# Fitting a minibinder to an ATP-binding cassette protein

This site mixes exposed aromatic and aliphatic side chains with charged residues and open backbone groups. A binder must cover the oily surface without stranding the polar groups beside it. The target is an ATP-binding cassette domain-containing protein from Synergistales, possibly just one domain of it, and the binder is a helical protein of 93 residues.

Target sequence: MLEVRVRKRLGNFSTEADFALEEVGITALYGPSGAGKTTLLNMVAGLVVPDEGRIVCDGTAFFDSERKIFLPVQQRGIGYVFQEHRLFSHLSVRNNLLFASRFCGRPFSRDYFDRVAKLLELGPMLDRTTSSLSGGESQRVAIGRALLACTSVLLMDEPLASLDSQRKEELMRYIATIPRRLGVSVLYVTHAEDKIPRLADRVLLVRRGAKTRPAPAGNGVGRPRHNEFAPSLDDRSIENTERMGVKR

Starting binder: SDDDLDGLTKEQKVVMAFYEIFTLLERQVRYMYENGENGELAERFKSIIEKYKEKVEENRDDAEVLEKALDELLDEAEEIIIEIMEANAKKRQ

Predicted structure:
């Protein structure tokens, strides 16, 4: 699915990664500030050019230093939720979402749009301007916009950093359902002060001057605390779409 | 269709595409400055971004001119990326 083998020098130290996302799920990049987590995320997105290595997603080379391949960001089909989300302030939420689908060159799918909107509970805000949204609402819209631009991988740079505890819990519930409901893998950076990357099925440890290493996810694979982040959804509710926007 | 529902003209959609691309390129330039690398190439990137921002403002009502300009912007950005890759390969020594 996604395979990453890269190295990048950052002044007086290097960031090095060698990992793969072989199963649909949530993976965290975890480690101290300044360890190169965001740089690694940006190399996958194409916002930073690695010094050497190879990045492959779904059989397509995003980067290969030996073959001199660099696929531009807009052609990678990756959704990216930045720490500071940027929406078109002059457009409604609906138009922000519709543009994201068109910008990436994907054929528009009303079914996929409706599934994203339902998953993130965006229906009530579709006709609002983005300036009227709370921080949590804006973040859900930013995630929706990124999902409509992506095919298989969603990147998130500290998606919870600006939120209070209650809004963090709410957003975690939405994010936790993305892999199962949409078949999209999530790779995210989290702050080292978070005691446990609560969303992740897998954790990759990032340290200055060292290669990335897997860590045991909290309670191990197959029984993570993350099951509790989607208590409001049952498995049949997405397949039964009676609540999706039937008209506008 | 969905185009009718969003109420945007062709010109408006192309201008929005430009600003998405500008946002991506500005992030690339910012990261080059923050990492202290390839300063001359970062300045060229920045120069190209400003050049095409002016071209967008001068031609907001002409989708055909804007679409051609977008292709040109992407071509110029690609050339700089190739130079960055070459510079990065040399710095590994």
């Amino acid at each position: 699915m996604l395979e990453v083998r890269v190295r990048k020098r950052l002044g007086n130290f290097s960031t090095e990664a060698d990992f793969a996302l072989e199963e649909v799920g949530i993976t965290a990049l975890y480690g101290p500030s300044g360890a190169g987590k965001t740089t690694l995320l940006n190399m996958v997105a194409g916002l930073v050019v690695p010094d050497e290595g190879r990045i492959v997603c779904d059989g397509t080379a995003f980067f290969d230093s030996e073959r001199k391949i660099f696929l531009p960001v807009q052609q990678r089909g990756i959704g990216y939720v930045f720490q500071e989300h940027r929406l078109f302030s002059h457009l409604s939420v609906r138009n922000n979402l519709l543009f994201a689908s068109r910008f990436c060159g994907r054929p528009f799918s009303r079914d996929y749009f409706d599934r994203v909107a339902k998953l993130l509970e965006l229906g009530p805000m579709l006709d609002r301007t983005t300036s009227s949204l709370s921080g949590g609402e804006s973040q859900r819209v930013a995630i929706g916009r990124a999902l409509l631009a992506c095919t298989s991988v969603l990147l998130m740079d500290e998606p919870l950093a600006s939120l209070d505890s209650q809004r963090k819990e709410e957003l975690m519930r939405y994010i936790a359902t993305i892999p199962r409901r949409l078949g999209v893998s999530v790779l995210y950076v989290t702050h080292a002060e978070d005691k446990i990357p609560r969303l992740a099925d897998r954790v990759l440890l990032v340290r200055r001057g060292a290669k990335t290493r897997p860590a045991p996810a909290g309670n191990g694979v197959g029984r993570p605390r993350h099951n509790e982040f989607a208590p409001s959804l049952d498995d049949r509710s997405i397949e039964n779409t009676e609540r999706m926007g039937v008209k506008r | 269709s969905d185009d009718d529902l969003d109420g945007l003209t062709k010109e408006q959609k192309v201008v929005m595409a430009f600003y998405e691309i500008f946002t991506l390129l500005e992030r690339q330039v910012r990261y080059m400055y923050e990492n202290g690398e390839n300063g001359e190439l970062a300045e060229r990137f920045k120069s190209i971004i400003e050049k095409y921002k002016e071209k967008v403002e001068e031609n907001r009502d002409d989708a055909e001119v804007l679409e051609k300009a977008l292709d040109e912007l992407l071509d110029e950005a690609e050339e700089i990326i190739i130079e960055i890759m070459e510079a990065n390969a040399k710095k590994r020594q």

All structures and outcomes here are computed from predicted interfaces, not measured. Each design makes paired replacements in the binder and is compared with the current lead, initially the starting binder.

## Helix 1 and helix 3

Say we engineer E20M and I82L into the binder. E20, in helix 1, lies against the target's F88, F99 and F103 and forms a salt bridge with R145; I82, in helix 3, has no stable contact. Is the prediction gain, loss or no real change?

Result: No real change, so the current lead stays. M20 gives up the salt bridge but keeps the aromatic contacts, while L82 only grazes the target's K68. Covering the rings may matter more than pairing charges.

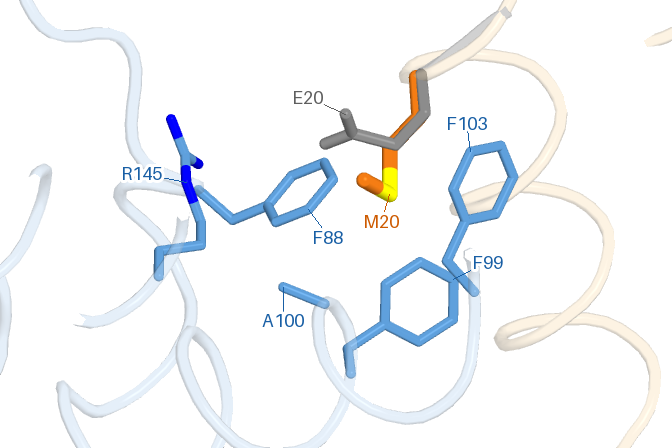
E20M near the target's F88, F99, F103 and R145, with the old side chain gray, the new one orange and target residues blue. Throughout, dashed lines are the polar contacts of just the one model drawn; a bond that most other predictions lack is treated as absent in the text.

Is predicted binding worse or better with Q28L and M85W? Q28, in helix 1, hydrogen-bonds to the backbone of the target's G46 and touches L47. M85, in helix 3, rests on the target's F63, K68 and F70.

Result: Much worse, and the model cannot place the binder reliably. Leucine's side chain cannot hydrogen-bond, and tryptophan may be too bulky for a space that suits flexible methionine.

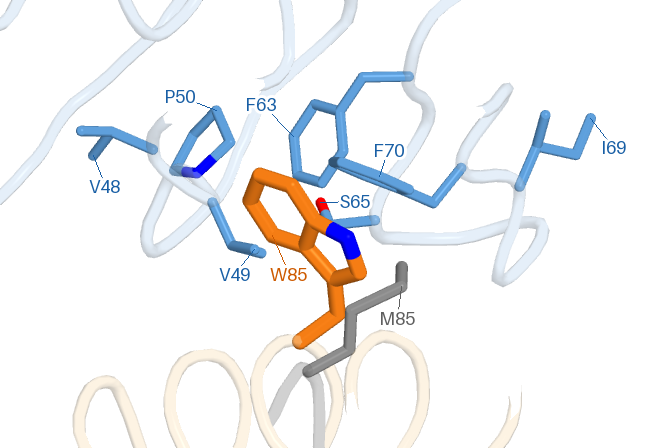
M85W laid onto the earlier pose, near the target's V49, F63, I69 and F70.

Assume Y31W and N88V are introduced. Y31, in helix 1, hydrogen-bonds to the target's N42 and contacts L47 and V48. N88, in helix 3, bonds to the target's V49 backbone and touches D51. Is binding predicted to drop?

Result: Yes, sharply, with no dependable pose. Both replacements remove a hydrogen-bonding group and change the side chain's shape, so either could be responsible.

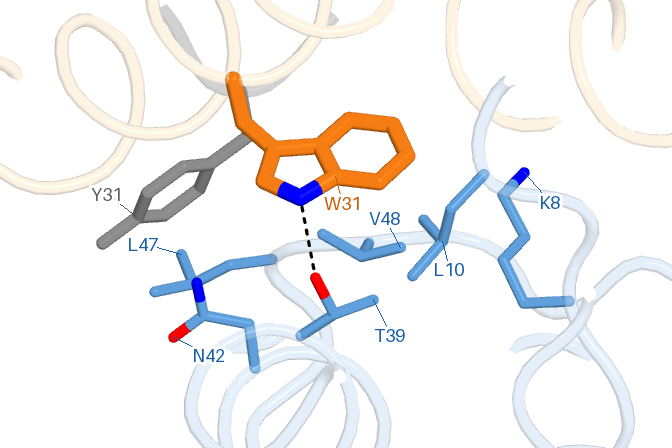
Y31W near the target's N42, L47 and V48.

Suppose we make N88Q and K91Q in helix 3. N88 meets the target's V49 backbone, while K91 has no lasting partner. Should we expect gain, loss or little change?

Result: A large predicted loss, and the placement is uncertain. Glutamine keeps the amide but extends it by a carbon, so exact reach may matter at 88, though K91Q could contribute.

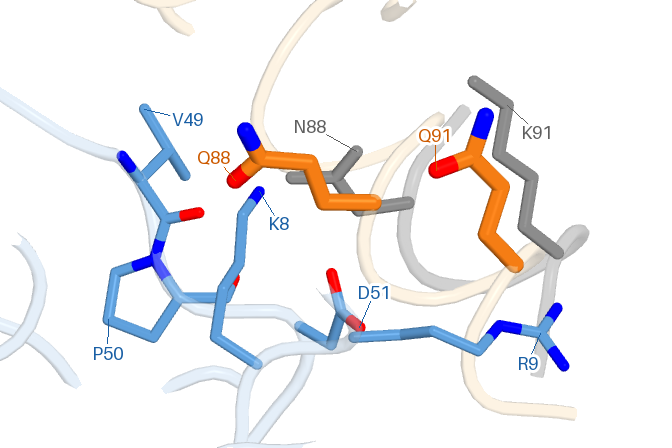
N88Q and K91Q laid onto the earlier pose, near the target's V49, P50 and D51.

## Around the aromatic patch and the V49 loop

Is modelled binding worse or better with M16L and Q28F? M16, in helix 1, nestles against the target's F88, L91 and F99, and Q28 bonds to the target's G46 backbone.

Result: Far worse, and the binder shifts. L16 loses L91. F28 touches the target's G46, L47, V49 and F70 but makes no hydrogen bond, suggesting that added oily contact cannot make up for lost fit.

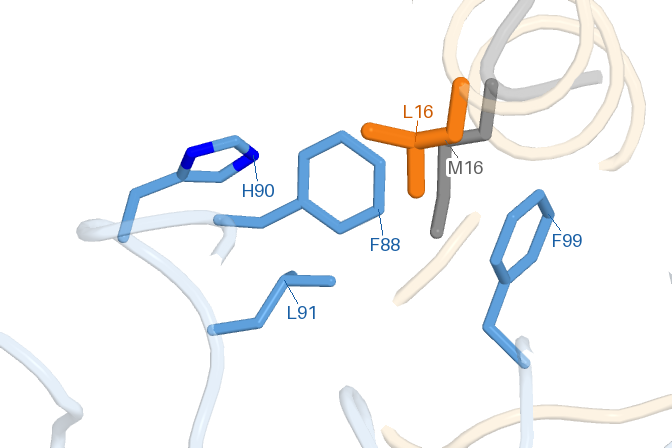
M16L near the target's F88, L91 and F99.

Assume E20K and Q93E are introduced. E20 pairs with the target's R145 beside the rings; Q93, at the binder's tip, has no regular contact. Is binding predicted to fall?

Result: Yes, steeply, and no trustworthy pose emerges. Since neutral methionine is tolerated at 20, a positive charge near R145 is the likelier problem.

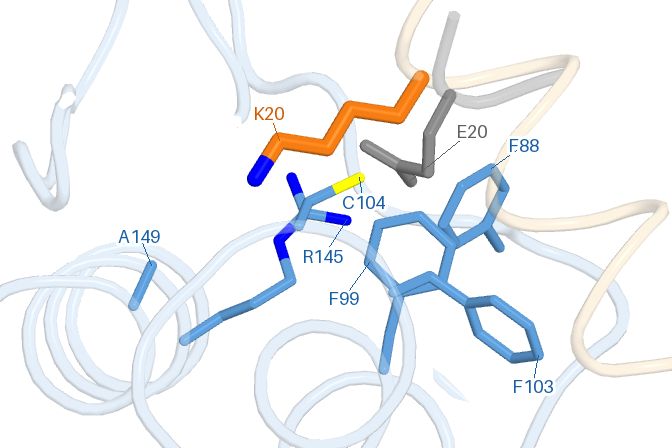
E20K near the target's F88, F99, F103 and R145.

Say we engineer K13Q and E20A. K13, in helix 1, sits near the target's like-charged R102, and E20 spans the aromatic patch. Predicted gain, loss or no real change?

Result: No real change, and neither is kept. Q13 brushes the target's F99 and R102, A20 retains F99 and F103, and the binder's D3 gains contact with the target's F108. Relieved repulsion may offset lost contacts, or both effects may be small.

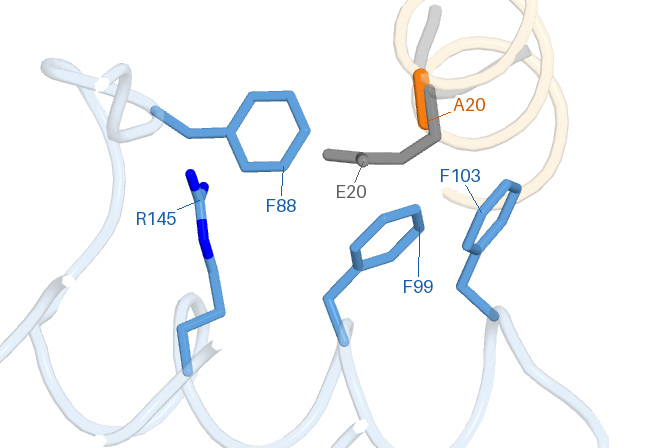
E20A near the target's F88, F99, F103 and R145.

Is binding expected to be worse or better with N88M and R92E? Near N88's backbone bond, the binder's R92 hydrogen-bonds to the target's D51 backbone and forms a salt bridge with E52.

Result: Much worse, in a different pose. M88 lands on the target's R102 and F103, and E92 has no consistent partner. Losing these polar links and bringing an acid toward an acidic stretch probably dislodges helix 3.

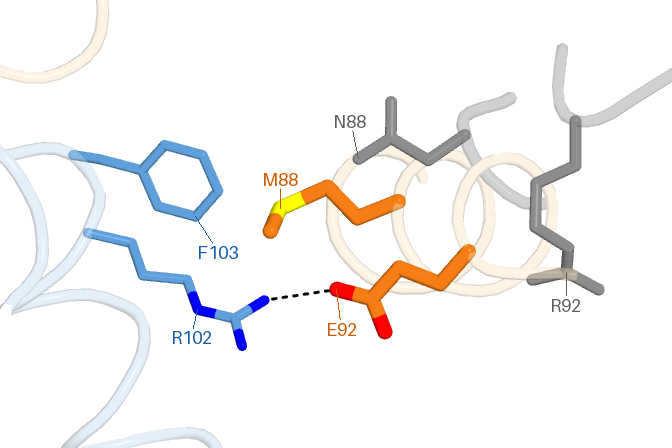
N88M and R92E near the target's R102 and F103, with the old binder laid onto the new pose.

Assume M16A and Y31E are introduced. M16 covers the target's F88, L91 and F99; Y31 covers N42, L47 and V48. Is binding predicted to drop?

Result: Yes, greatly, and the pose moves. A16 keeps only F99. E31 still bonds to N42 and touches V48 but loses L47, while the binder's E20 and I21 lose aromatic contacts. Hydrophobic bulk at one or both positions seems to seat helix 1.

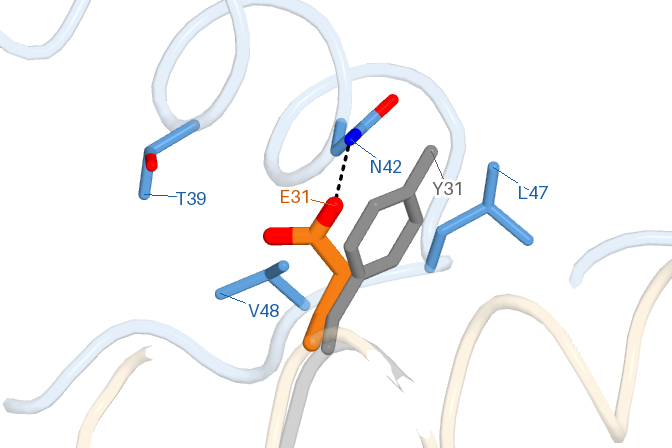
Y31E near the target's N42, L47 and V48.

## Beside the target's R102 and E52

Say we engineer K13F and L24V into helix 1. K13 is close to the target's R102, and L24 rests on V73. Is the prediction gain, loss or no real change?

Result: Gain, and this design becomes the current lead. F13 lies against the target's F99, R102 and F103, and V24 keeps V73, although the binder's M85 loses F70. Trading repulsion for aromatic packing is a plausible reason, but the replacements are not tested separately.

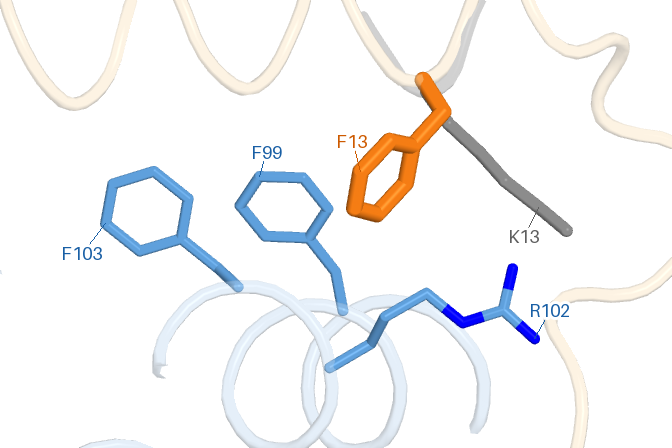
K13F near the target's F99, R102 and F103.

Is predicted binding worse or better with F13K and A17S? F13 covers the target's F99, R102 and F103, and A17, a helical turn along, touches F103.

Result: Far worse, with a shifted pose. K13 only skims F99 and R102, and S17 skims F99 and F103. The returning charge and a hydroxyl facing oily rings may both hurt.

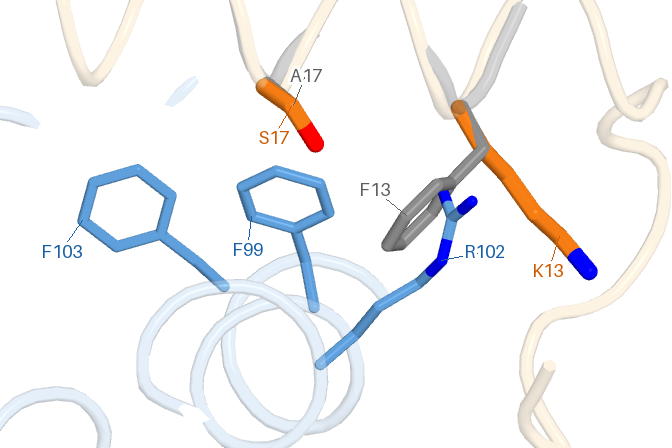
F13K and A17S near the target's F99, R102 and F103.

Assume M85N and R92Y are introduced. M85 now contacts the target's F63 and K68. R92 binds the target's D51 backbone and E52, though it is near the like-charged R7. Is binding predicted to drop?

Result: Yes, heavily, and the binder's position is unresolved. Asparagine is probably too short and polar to stand in for methionine, and tyrosine cannot form the salt bridge.

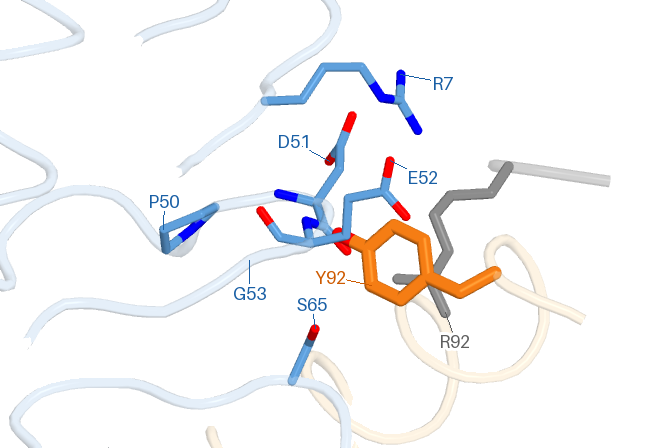
R92Y laid onto the earlier pose, near the target's R7, D51 and E52.

## The N-terminal loop and helix 1

Suppose we make D6Y and M16I. D6, in the binder's opening loop, has a backbone hydrogen bond to the target's N95; M16 contacts F88, L91 and F99. Predicted gain, loss or little change?

Result: A large loss, with no reliable placement. Branched isoleucine may lack methionine's reach, as leucine and alanine seem to, or tyrosine may disturb the loop.

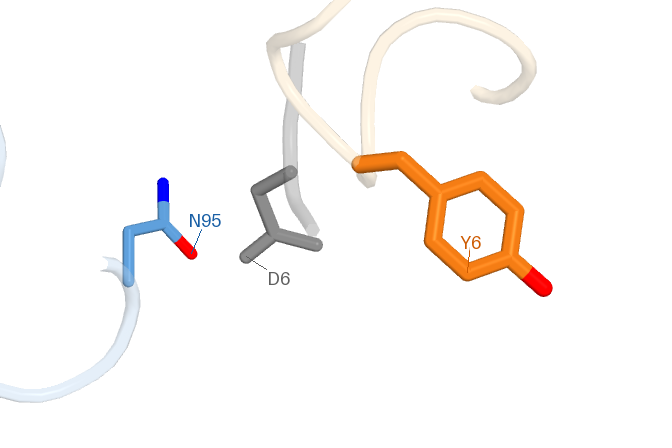
D6Y laid onto the earlier pose, near the target's N95.

Is modelled binding worse or better with D6E and I21G? D6 meets the target's N95, and I21, in helix 1, lies against Q74 and F103.

Result: Much worse, even though the binder's M85 picks up the target's I69. E6 preserves the backbone bond, whereas G21 hardly reaches Q74 and loses F103. Glycine is the likelier cause, since it removes packing and tends to loosen helices.

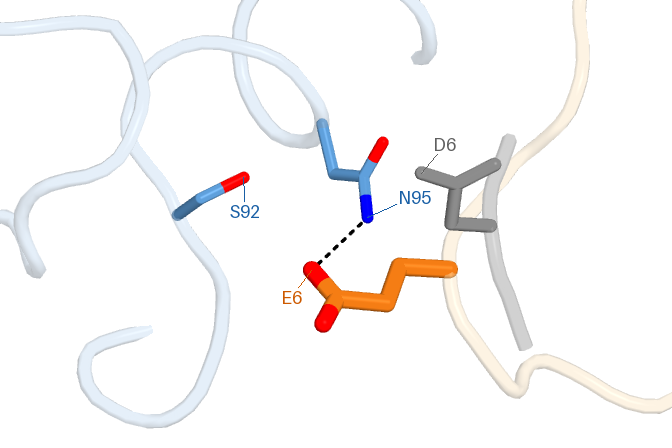
D6E near the target's S92 and N95.

Assume Y19E and V24I are introduced in helix 1. Y19 has no persistent contact, and V24 touches the target's V73. Is binding predicted to drop?

Result: No, it is predicted to rise, making this the current lead. E19 contacts the target's F88, and I24 stays on V73. Elsewhere, the binder's D4 reaches L98, its M85 reaches I69, and its E86 forms a salt bridge with K68. The whole interface may sit more snugly, though neither replacement can be credited alone.

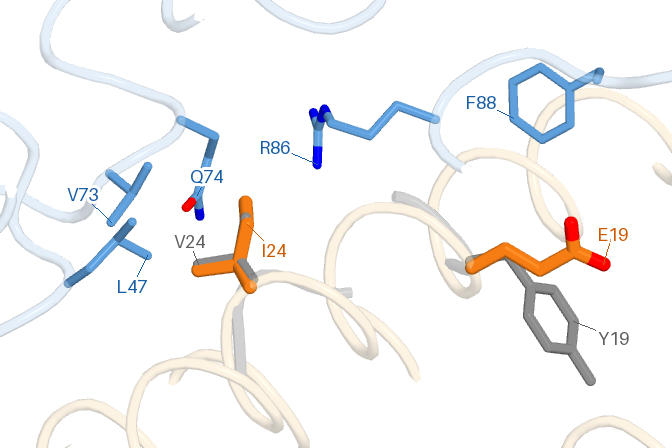
V24I and Y19E near the target's V73, R86 and F88.

Say we engineer E20P and Y31T. E20 now pairs with the target's R86 and R145 while covering the rings; Y31 rests on N42, L47 and V48. Predicted gain, loss or no real change?

Result: A large loss. P20 gives up F88 and the salt bridges and probably distorts the helix. T31 bonds to the L47 backbone and touches V48 but offers less surface. The binder's I81 gains the target's V49, while A17 loses F103 and E86 loses K68.

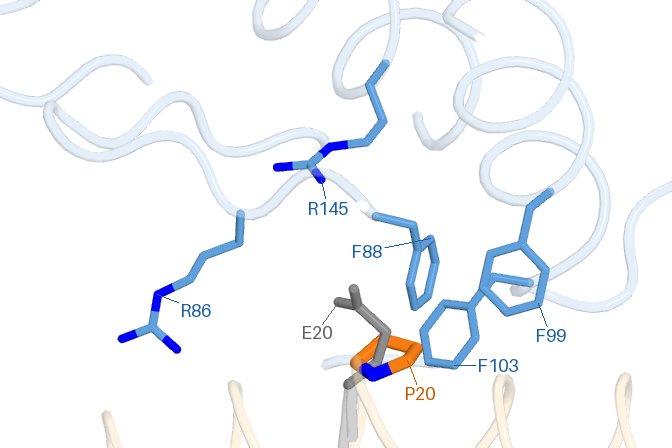
E20P near the target's R86, F88, F99, F103 and R145.

Is binding expected to be worse or better with L5Y and A17S? L5, in the opening loop, tucks among the target's N95, L98, F99 and R102, and A17 touches F103.

Result: Far worse, and the pose is uncertain. Tyrosine may crowd leucine's niche. A17S has now appeared in two large predicted losses, but never alone.

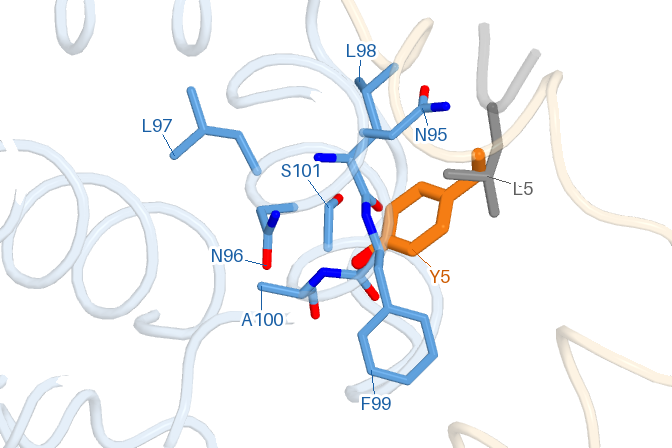
L5Y laid onto the earlier pose, near the target's N95, L98 and F99.

## What the target wants

The best design differs from the start by K13F, Y19E and L24I. It is predicted to bind far better, and its interface is modelled with confidence.

Final binder: SDDDLDGLTKEQFVVMAFEEIFTILERQVRYMYENGENGELAERFKSIIEKYKEKVEENRDDAEVLEKALDELLDEAEEIIIEIMEANAKKRQ

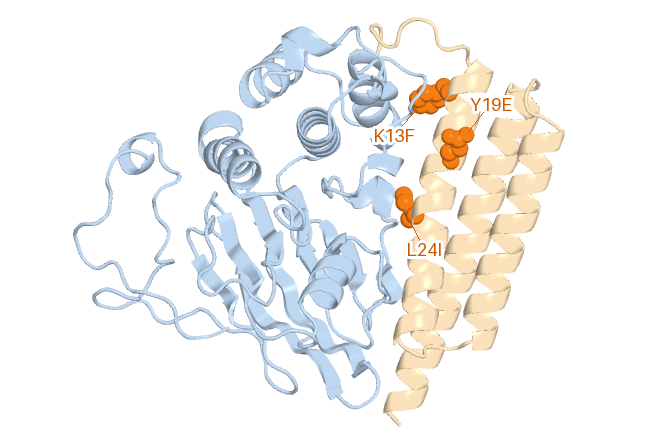
The final complex, with the target pale blue, the binder pale orange and side chains that differ from the start as orange spheres.

The predictions favor nonpolar cover over the target's F88, F99 and F103: binder leucine at 5, phenylalanine at 13, flexible methionine at 16, small alanine at 17 and isoleucine at 21. Isoleucine at 24 suits the target's V73, and glutamate at 19 fits beside F88. Position 20 accepts glutamate, methionine or alanine in the combinations tried.

Along the target's stretch from N42 to E52, the predictions favor the binder's Q28 and N88 as backbone-binding amides, Y31 as a broad ring and R92 as a positive partner for E52. The binder's M85 suits the surface around the target's F63.

Because replacements come in pairs, individual preferences remain inferences. Still, the predictions argue against positive charge facing the target's arginines, glycine or proline within helix 1, hydroxyls against the aromatic patch, and changes to the length or chemistry of the polar anchors at 28, 88 and 92.